# Substitutions in a nanobody modelled against a bacterial coil containing protein

The starting design was a 125-residue nanobody (VHH), set against helices and loops of a coil containing protein from a Pseudomonadota bacterium.

Target sequence: MKYLKIDKCEAFNRRVSELAQARSMEPPREQNTLDLLEVMVNGMPQGGFDPATMKKRLRLMDVIEQARTNGMADQVGFEDADFEELKACAKSAKWVMLSADIVALTDEIEAGGSGS

Starting nanobody: QVQLQESGGGTVQPGGSLKLSCSAAPEMYSMLGAIGWFRQAPGQEREFVAGIDRFNDIRYYADSVKGRFTISRDNAMNAVYLQMNSVKAEDTAVYYCAADRRAFFFLFEDDDFYWGQGTQVTVSS

The two are predicted to dock like this:
Amino acid sequence: MKYLKIDKCEAFNRRVSELAQARSMEPPREQNTLDLLEVMVNGMPQGGFDPATMKKRLRLMDVIEQARTNGMADQVGFEDADFEELKACAKSAKWVMLSADIVALTDEIEAGGSGS
Amino acid sequence: QVQLQESGGGTVQPGGSLKLSCSAAPEMYSMLGAIGWFRQAPGQEREFVAGIDRFNDIRYYADSVKGRFTISRDNAMNAVYLQMNSVKAEDTAVYYCAADRRAFFFLFEDDDFYWGQGTQVTVSS
Repeated sequence: MKYLKIDKCEAFNRRVSELAQARSMEPPREQNTLDLLEVMVNGMPQGGFDPATMKKRLRLMDVIEQARTNGMADQVGFEDADFEELKACAKSAKWVMLSADIVALTDEIEAGGSGS
Repeated sequence: QVQLQESGGGTVQPGGSLKLSCSAAPEMYSMLGAIGWFRQAPGQEREFVAGIDRFNDIRYYADSVKGRFTISRDNAMNAVYLQMNSVKAEDTAVYYCAADRRAFFFLFEDDDFYWGQGTQVTVSS
């Protein structure tokens, strides 16, 4: 098992609020690590998803959803094989903004999270 | 060419309600990170109305529609909806569905989005 900390992503949310204010938009609900992971996992590979990749991504989404349903969780755990797919998601993800929280999460994933 | 199809436009009285829909073919919808609505009244610049992330329910609203409009999605139907309540004369515009492969795209001023053809909303007595 490999684990990622569920963080409040304060720098990311501050940046989103700044951008929203500049466009006369209401800032959205605050996002956390699980929301950023969903962006990474749902990023479409060039040329789309093959079925094997789609199955792996759907398993990742199930893990994220179960962690979200547990409102008290402070970390999310992945089986080792699923964590390797998450590394691929993080490497290929494209972001429209700079954020220290995105960098920190990407670095944590690439480092293998915290595990036993 | 990406094809987004809007529907639900029409004439509505002030204080009334209207529901707009934006749909895409399943293959097209699956490539989108976010979908939203813009509007343009005659002689005005196109302005953002509302947007939603396709997968994580992050919703964005222009200040001008706060508390009156609600955006929602139905991924099974490959569609996004704009519920317009308590409409005002200033809501009269052509409403365009817009989408991009990138999440959060409507936080940036960019004309390279995928656009629908537009649907007219007219608020009149």

The binder's CDR3 laid Phe104, Leu107 and Phe108 on a largely hydrophobic target surface that included Leu19, Ala20, Val39 and Val96. CDR2 met target Pro28, Arg29, Gln31, Glu38 and Asn42. Framework residues Tyr61 and Asp63 formed backbone hydrogen bonds with target Glu26 and Ser24, respectively.

Numbering is sequential along each chain and follows no antibody scheme. Every structure and binding effect here was predicted by computation, and none was measured. Each mutant was compared with its parent, the best design up to that point, called the template.

## F55Y + F104G

Binder Phe55 rested on target Asn42, and binder Phe104 on target Phe12, Gln31, Val39 and Met97. Consider this pair, which improved predicted binding and became the template.

Tyr55 reached target Glu38 and Val39 as well as Asn42, and binder Asn56 gained a hydrogen bond to Glu38. Gly104 kept no steady contact. The hydroxyl may have suited this partly polar helix, or losing a ring may have eased the fit of CDR3; neither substitution was tested alone.

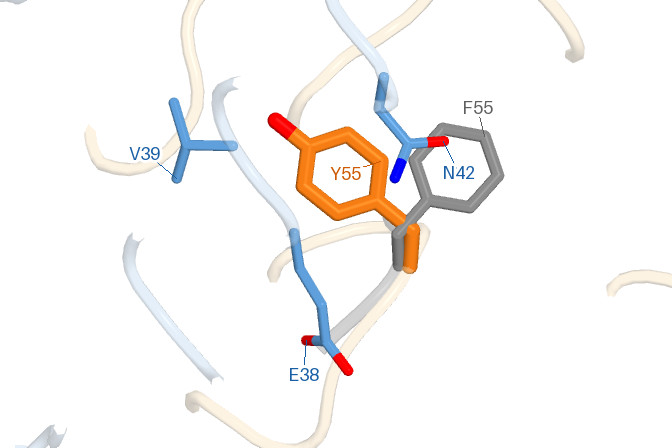
F55Y, with the old side chain in gray, the new one in orange and target Glu38, Val39 and Asn42 in blue. Here and below, any dashes link polar atoms that lie close in one sampled model; the text goes by what most predictions agree on, which may be fewer bonds.

## A103G + E109D

Binder Ala103 grazed target Val96, while binder Glu109 formed a salt bridge with target Arg23. Think of this mutant as a large downgrade to predicted binding.

No reliable pose emerged. Aspartate keeps the charge but shortens the reach, which might have strained the bridge, although the glycine could also have been responsible.

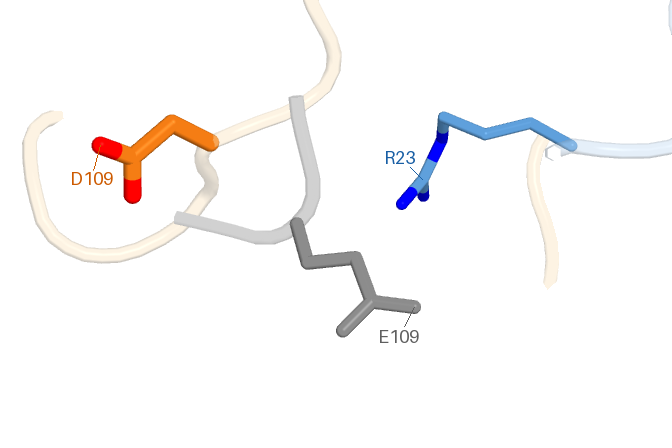
E109D beside target Arg23, laid onto the template's pose.

## A103G + F108K

The same glycine came with a substitution at binder Phe108, whose ring lay against target Leu19 and Val96. Annotation for the binder: the pair made it bind far worse in the prediction.

Its placement was uncertain. Burying a lysine's charge among hydrophobic side chains is usually costly, but its share of the loss was not isolated.

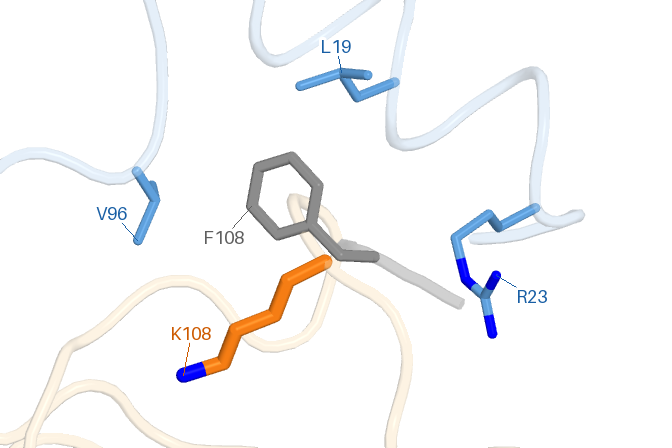
F108K on the template's pose, with target Leu19, Arg23 and Val96.

## Y55S + L107R

Binder Tyr55 covered target Glu38, Val39 and Asn42, and binder Leu107 sat on target Leu19 and Ala20. Consider these substitutions, which sharply worsened modelled binding.

The new contacts could not be trusted. Serine probably gave up packing on the helix, while arginine brought charge to a nonpolar patch.

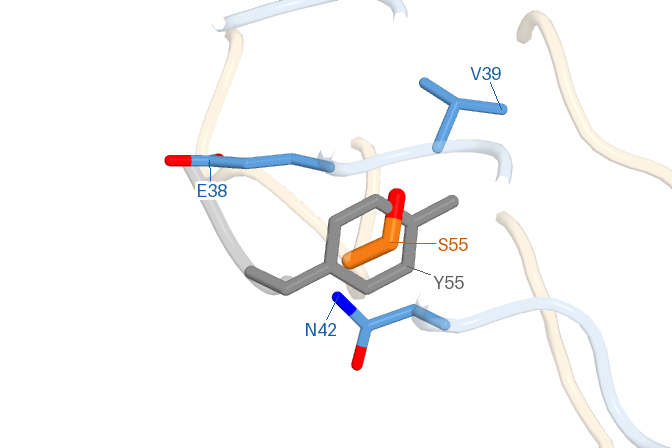
Y55S with target Glu38, Val39 and Asn42.

## A103G

This mutant removed only the methyl group of binder Ala103, a residue that brushed target Val96. Think of it as a severe downgrade to computed binding.

The complex had no dependable pose. So faint a contact hardly explained the loss; added loop flexibility was one possibility. On this template, A103G alone could have accounted for both earlier losses that included it.

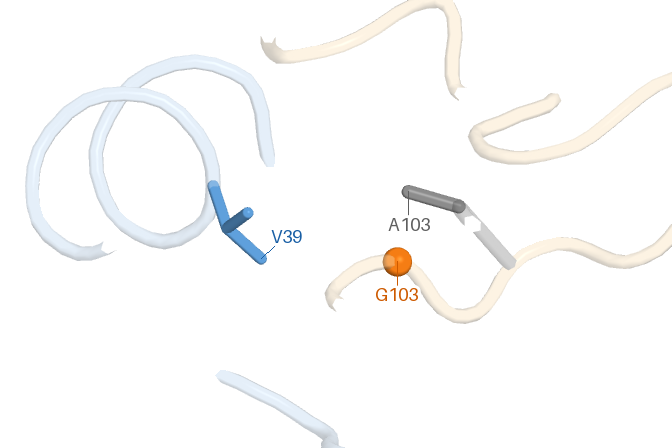
A103G with target Val39.

## D57G + F106L

Binder Asp57 and Phe106 made backbone hydrogen bonds to target Arg29 and Arg23, respectively. Together, the substitutions were predicted to make the nanobody bind far worse.

It could not be placed with confidence. Backbone bonds need no particular side chain, so a change in the shape of either loop was a plausible cause.

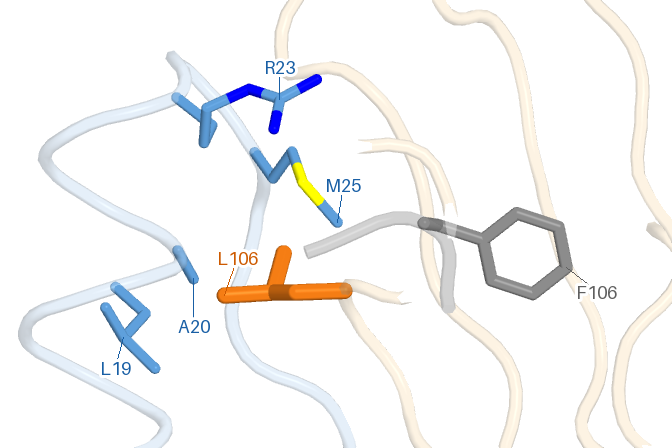
F106L among target Leu19, Ala20, Arg23 and Met25.

## Y55R

Arginine replaced binder Tyr55, which lay across target Glu38, Val39 and Asn42. Consider this substitution, which strengthened predicted binding and was carried forward.

Arg55 touched target Val39, Asn42 and Gly43 and made a backbone hydrogen bond to Asn42. Binder Arg54 gained a hydrogen bond to the backbone of target Asn42. Binder Asn56 traded its bond with target Glu38 for packing there and a bond to the backbone of target Asp35. The long, flexible arginine seemingly let CDR2 settle more favorably on the helix, though it formed no salt bridge.

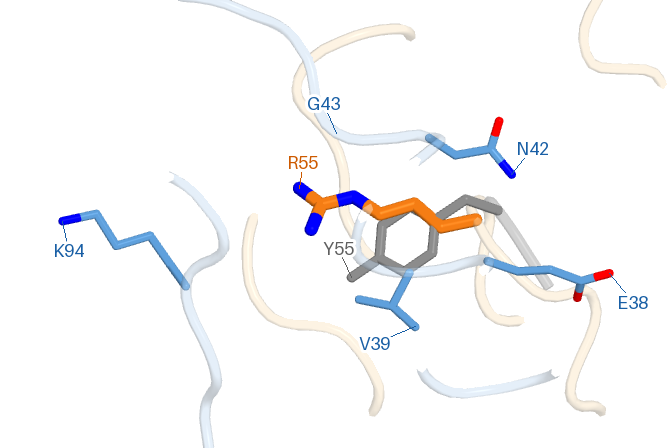
Y55R with target Glu38, Val39, Asn42, Gly43 and Lys94, the earlier binder laid onto the new pose.

## I58D + F106G

Binder Ile58 nestled against target Pro28, Arg29 and Gln31, while binder Phe106 skimmed target Arg23 and Met25. Think of the pair as a major downgrade to expected binding.

No convincing arrangement was found. Aspartate may have sacrificed nonpolar packing, and glycine may have loosened CDR3.

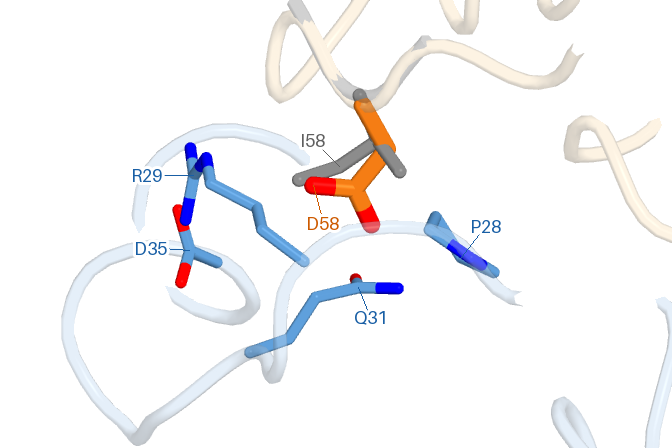
I58D on the template's pose, with target Pro28, Arg29, Gln31 and Asp35.

## R55H + E109R

Binder Arg55 engaged target Val39, Asn42 and Gly43, whereas binder Glu109 now only just reached target Arg23. Annotation for the binder: these substitutions made its modelled binding worse.

His55 touched only Asn42, and binder Arg54 and Asn56 lost their bonds to the target backbone. Binder Arg109, Tyr60 and Phe108 gained packing on target Arg23, Met25 and Met97, respectively. The thinner CDR2 network or the two adjacent positive charges probably outweighed those gains.

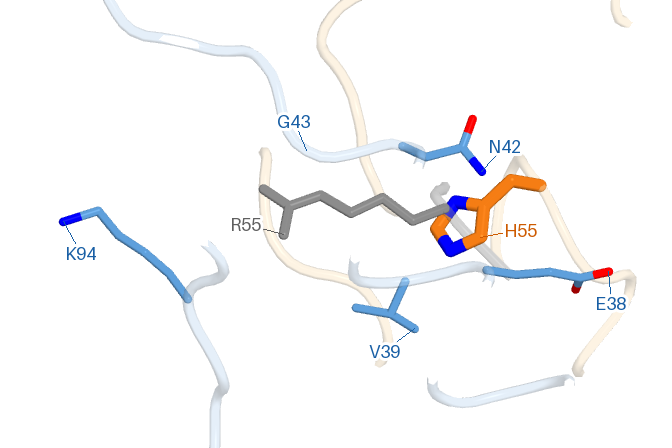
R55H with target Glu38, Val39, Asn42, Gly43 and Lys94.

## M31S + A103G

Binder Met31, in CDR1, had no lasting target contact in this template, and binder Ala103 lightly touched target Val96. Consider this combination, which improved computed binding and became the template.

Ser31 likewise made no steady contact and Gly103 still grazed Val96, so the contacts did not explain the gain. A103G had been very damaging before, which suggested that its effect depended on Arg55, Ser31 or both.

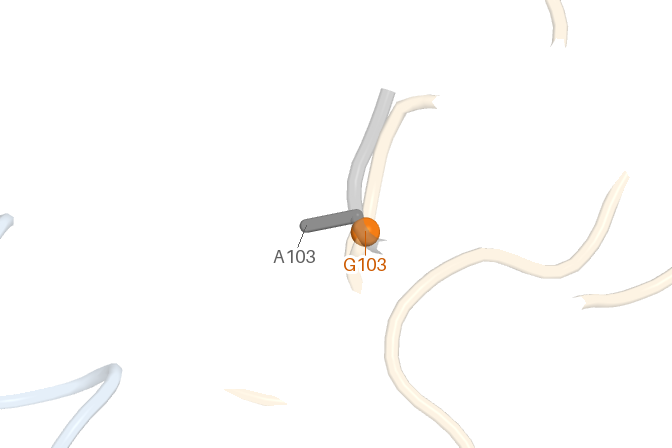
A103G, with no target residue near enough to be drawn.

## L107F + F108K

Binder Leu107 lay on target Leu19, Ala20 and Met25, and binder Phe108 on target Leu19 and Val96. Think of this mutant as a steep downgrade to predicted binding.

Its pose was unresolved. A rigid ring may have crowded the leucine's site, and lysine may have disrupted the hydrophobic packing beside it.

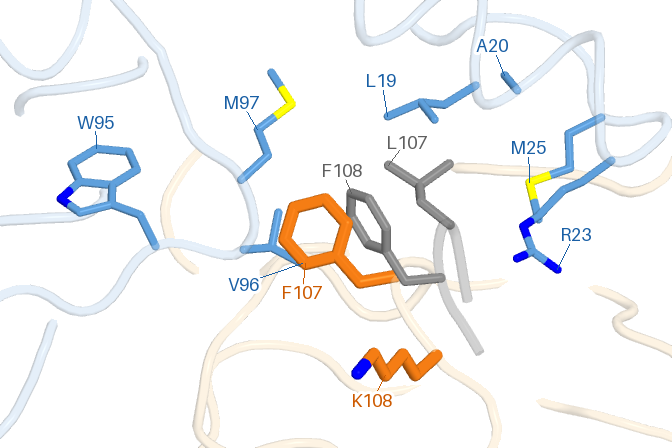
L107F + F108K on the template's pose, with target Leu19, Ala20, Arg23, Met25, Trp95, Val96 and Met97.

## S30R + F108N

Binder Ser30 made glancing contact with target Met44, and binder Phe108 covered target Leu19 and Val96. The pair left a nanobody expected to bind far worse.

No trustworthy interface resulted. Small, polar asparagine probably could not replace the ring, although Arg30 may also have contributed.

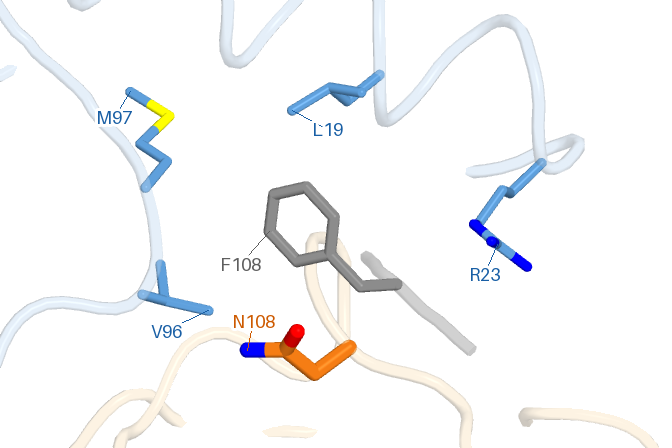
F108N on the template's pose, with target Leu19, Arg23, Val96 and Met97.

## Y60W + L107F

Binder Tyr60 leaned on target Pro28, and binder Leu107 on target Leu19, Ala20 and Met25. Consider these two enlargements, which greatly weakened modelled binding.

The binder's position was doubtful. Both sites kept ample nonpolar surface, so size or shape at either seemed the likelier problem.

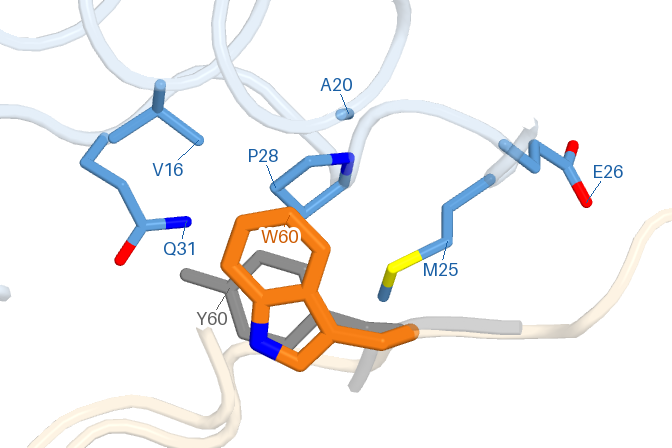
Y60W with target Val16, Ala20, Met25, Glu26, Pro28 and Gln31.

## G33L + F108K

Binder Gly33, in CDR1, had no stable target contact, while binder Phe108 met target Leu19 and Val96. Think of the combination as a large downgrade to computed binding.

No credible pose was obtained. The result fitted a need for hydrophobic packing at position 108, but Leu33 could also have disturbed the binder's own loops.

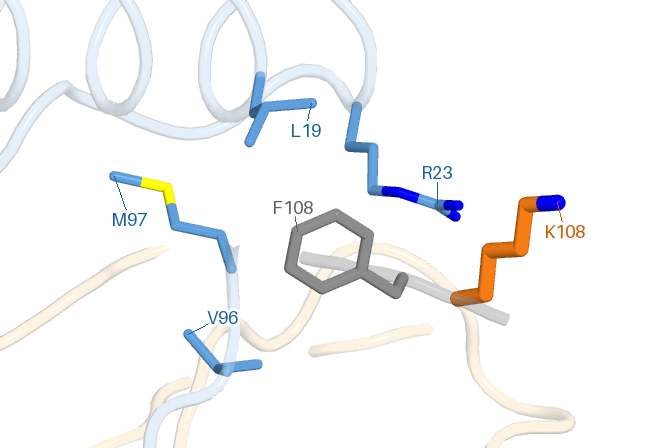
F108K laid onto the template's pose, near target Leu19, Arg23, Val96 and Met97.

## G33L + R55Y

The same CDR1 leucine accompanied a return to tyrosine at binder Arg55, which touched target Val39 and Asn42 and made a backbone hydrogen bond to the latter. Annotation for the binder: this pair made its predicted binding far worse.

The interface was too uncertain to read. Tyr55 had supported a defined pose earlier, so suspicion fell on crowding by Leu33, though no mutant isolated it.

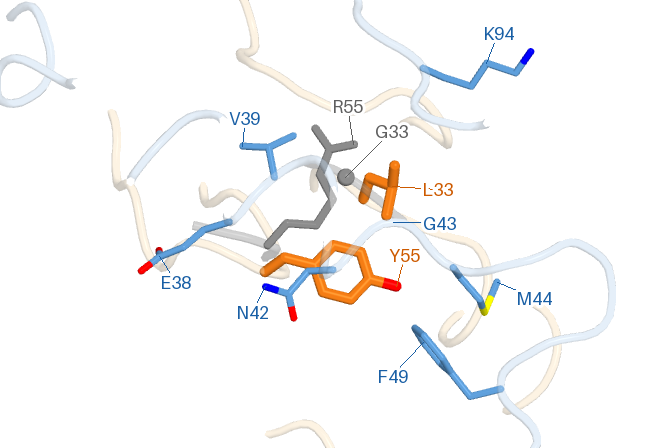
G33L + R55Y with target Glu38, Val39, Asn42, Gly43, Met44, Phe49 and Lys94.

## Y60L + F106N

Binder Tyr60 contacted target Pro28, and binder Phe106 now rested on target Met25. Consider this replacement of two rings, which heavily reduced expected binding.

The mutant lacked a reliable pose. Aromatic rings pack well against proline and methionine, and losing either pairing might have been costly.

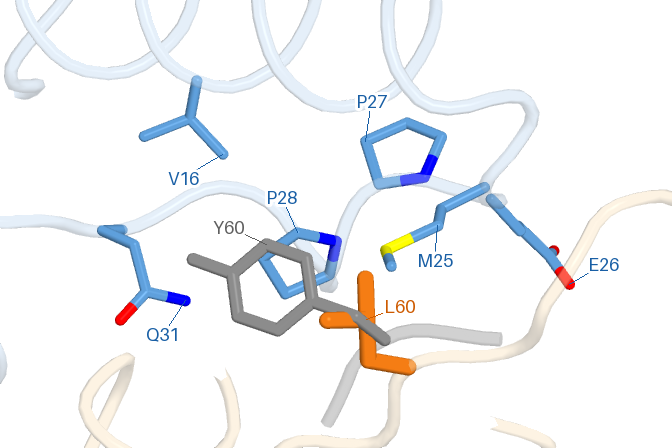
Y60L with target Val16, Met25, Glu26, Pro27, Pro28 and Gln31.

## M31S + F55R + A103G + F104G

The best design carried these four substitutions. It was predicted to bind far better than the starting nanobody, through a confidently modelled interface.

Final nanobody: QVQLQESGGGTVQPGGSLKLSCSAAPEMYSSLGAIGWFRQAPGQEREFVAGIDRRNDIRYYADSVKGRFTISRDNAMNAVYLQMNSVKAEDTAVYYCAADRRGGFFLFEDDDFYWGQGTQVTVSS

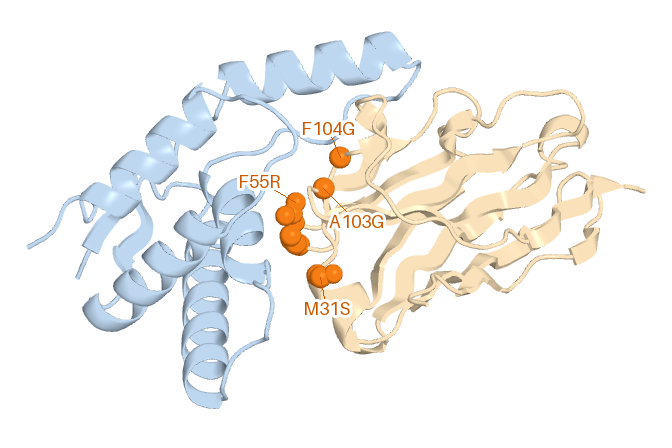
The whole final complex, with the target in pale blue, the binder in pale orange and side chains that differ from the start as orange spheres.

## What the target wanted from a binder

The predictions favored hydrophobic side chains in CDR3: Phe106 on target Met25, Leu107 on target Leu19, Ala20 and Met25, and Phe108 on target Leu19 and Val96. Along the target loop from Ser24 to Gln31, they favored keeping the binder's branched Ile58 and aromatic Tyr60, beside the backbone bonds of framework Tyr61 and Asp63. These side chain preferences were inferred from paired substitutions only.

The clearest single gain in predicted binding came from arginine at binder position 55, with Arg54 and Asn56 bonding to the target backbone at Asn42 and Asp35. Small residues were accepted at binder positions 31, 103 and 104, although Gly103 depended on its background.

The predictions disfavored mutants that put charged or polar residues at the binder's hydrophobic positions, shrank Phe106, enlarged Leu107, or replaced Gly33, Tyr60 or Glu109.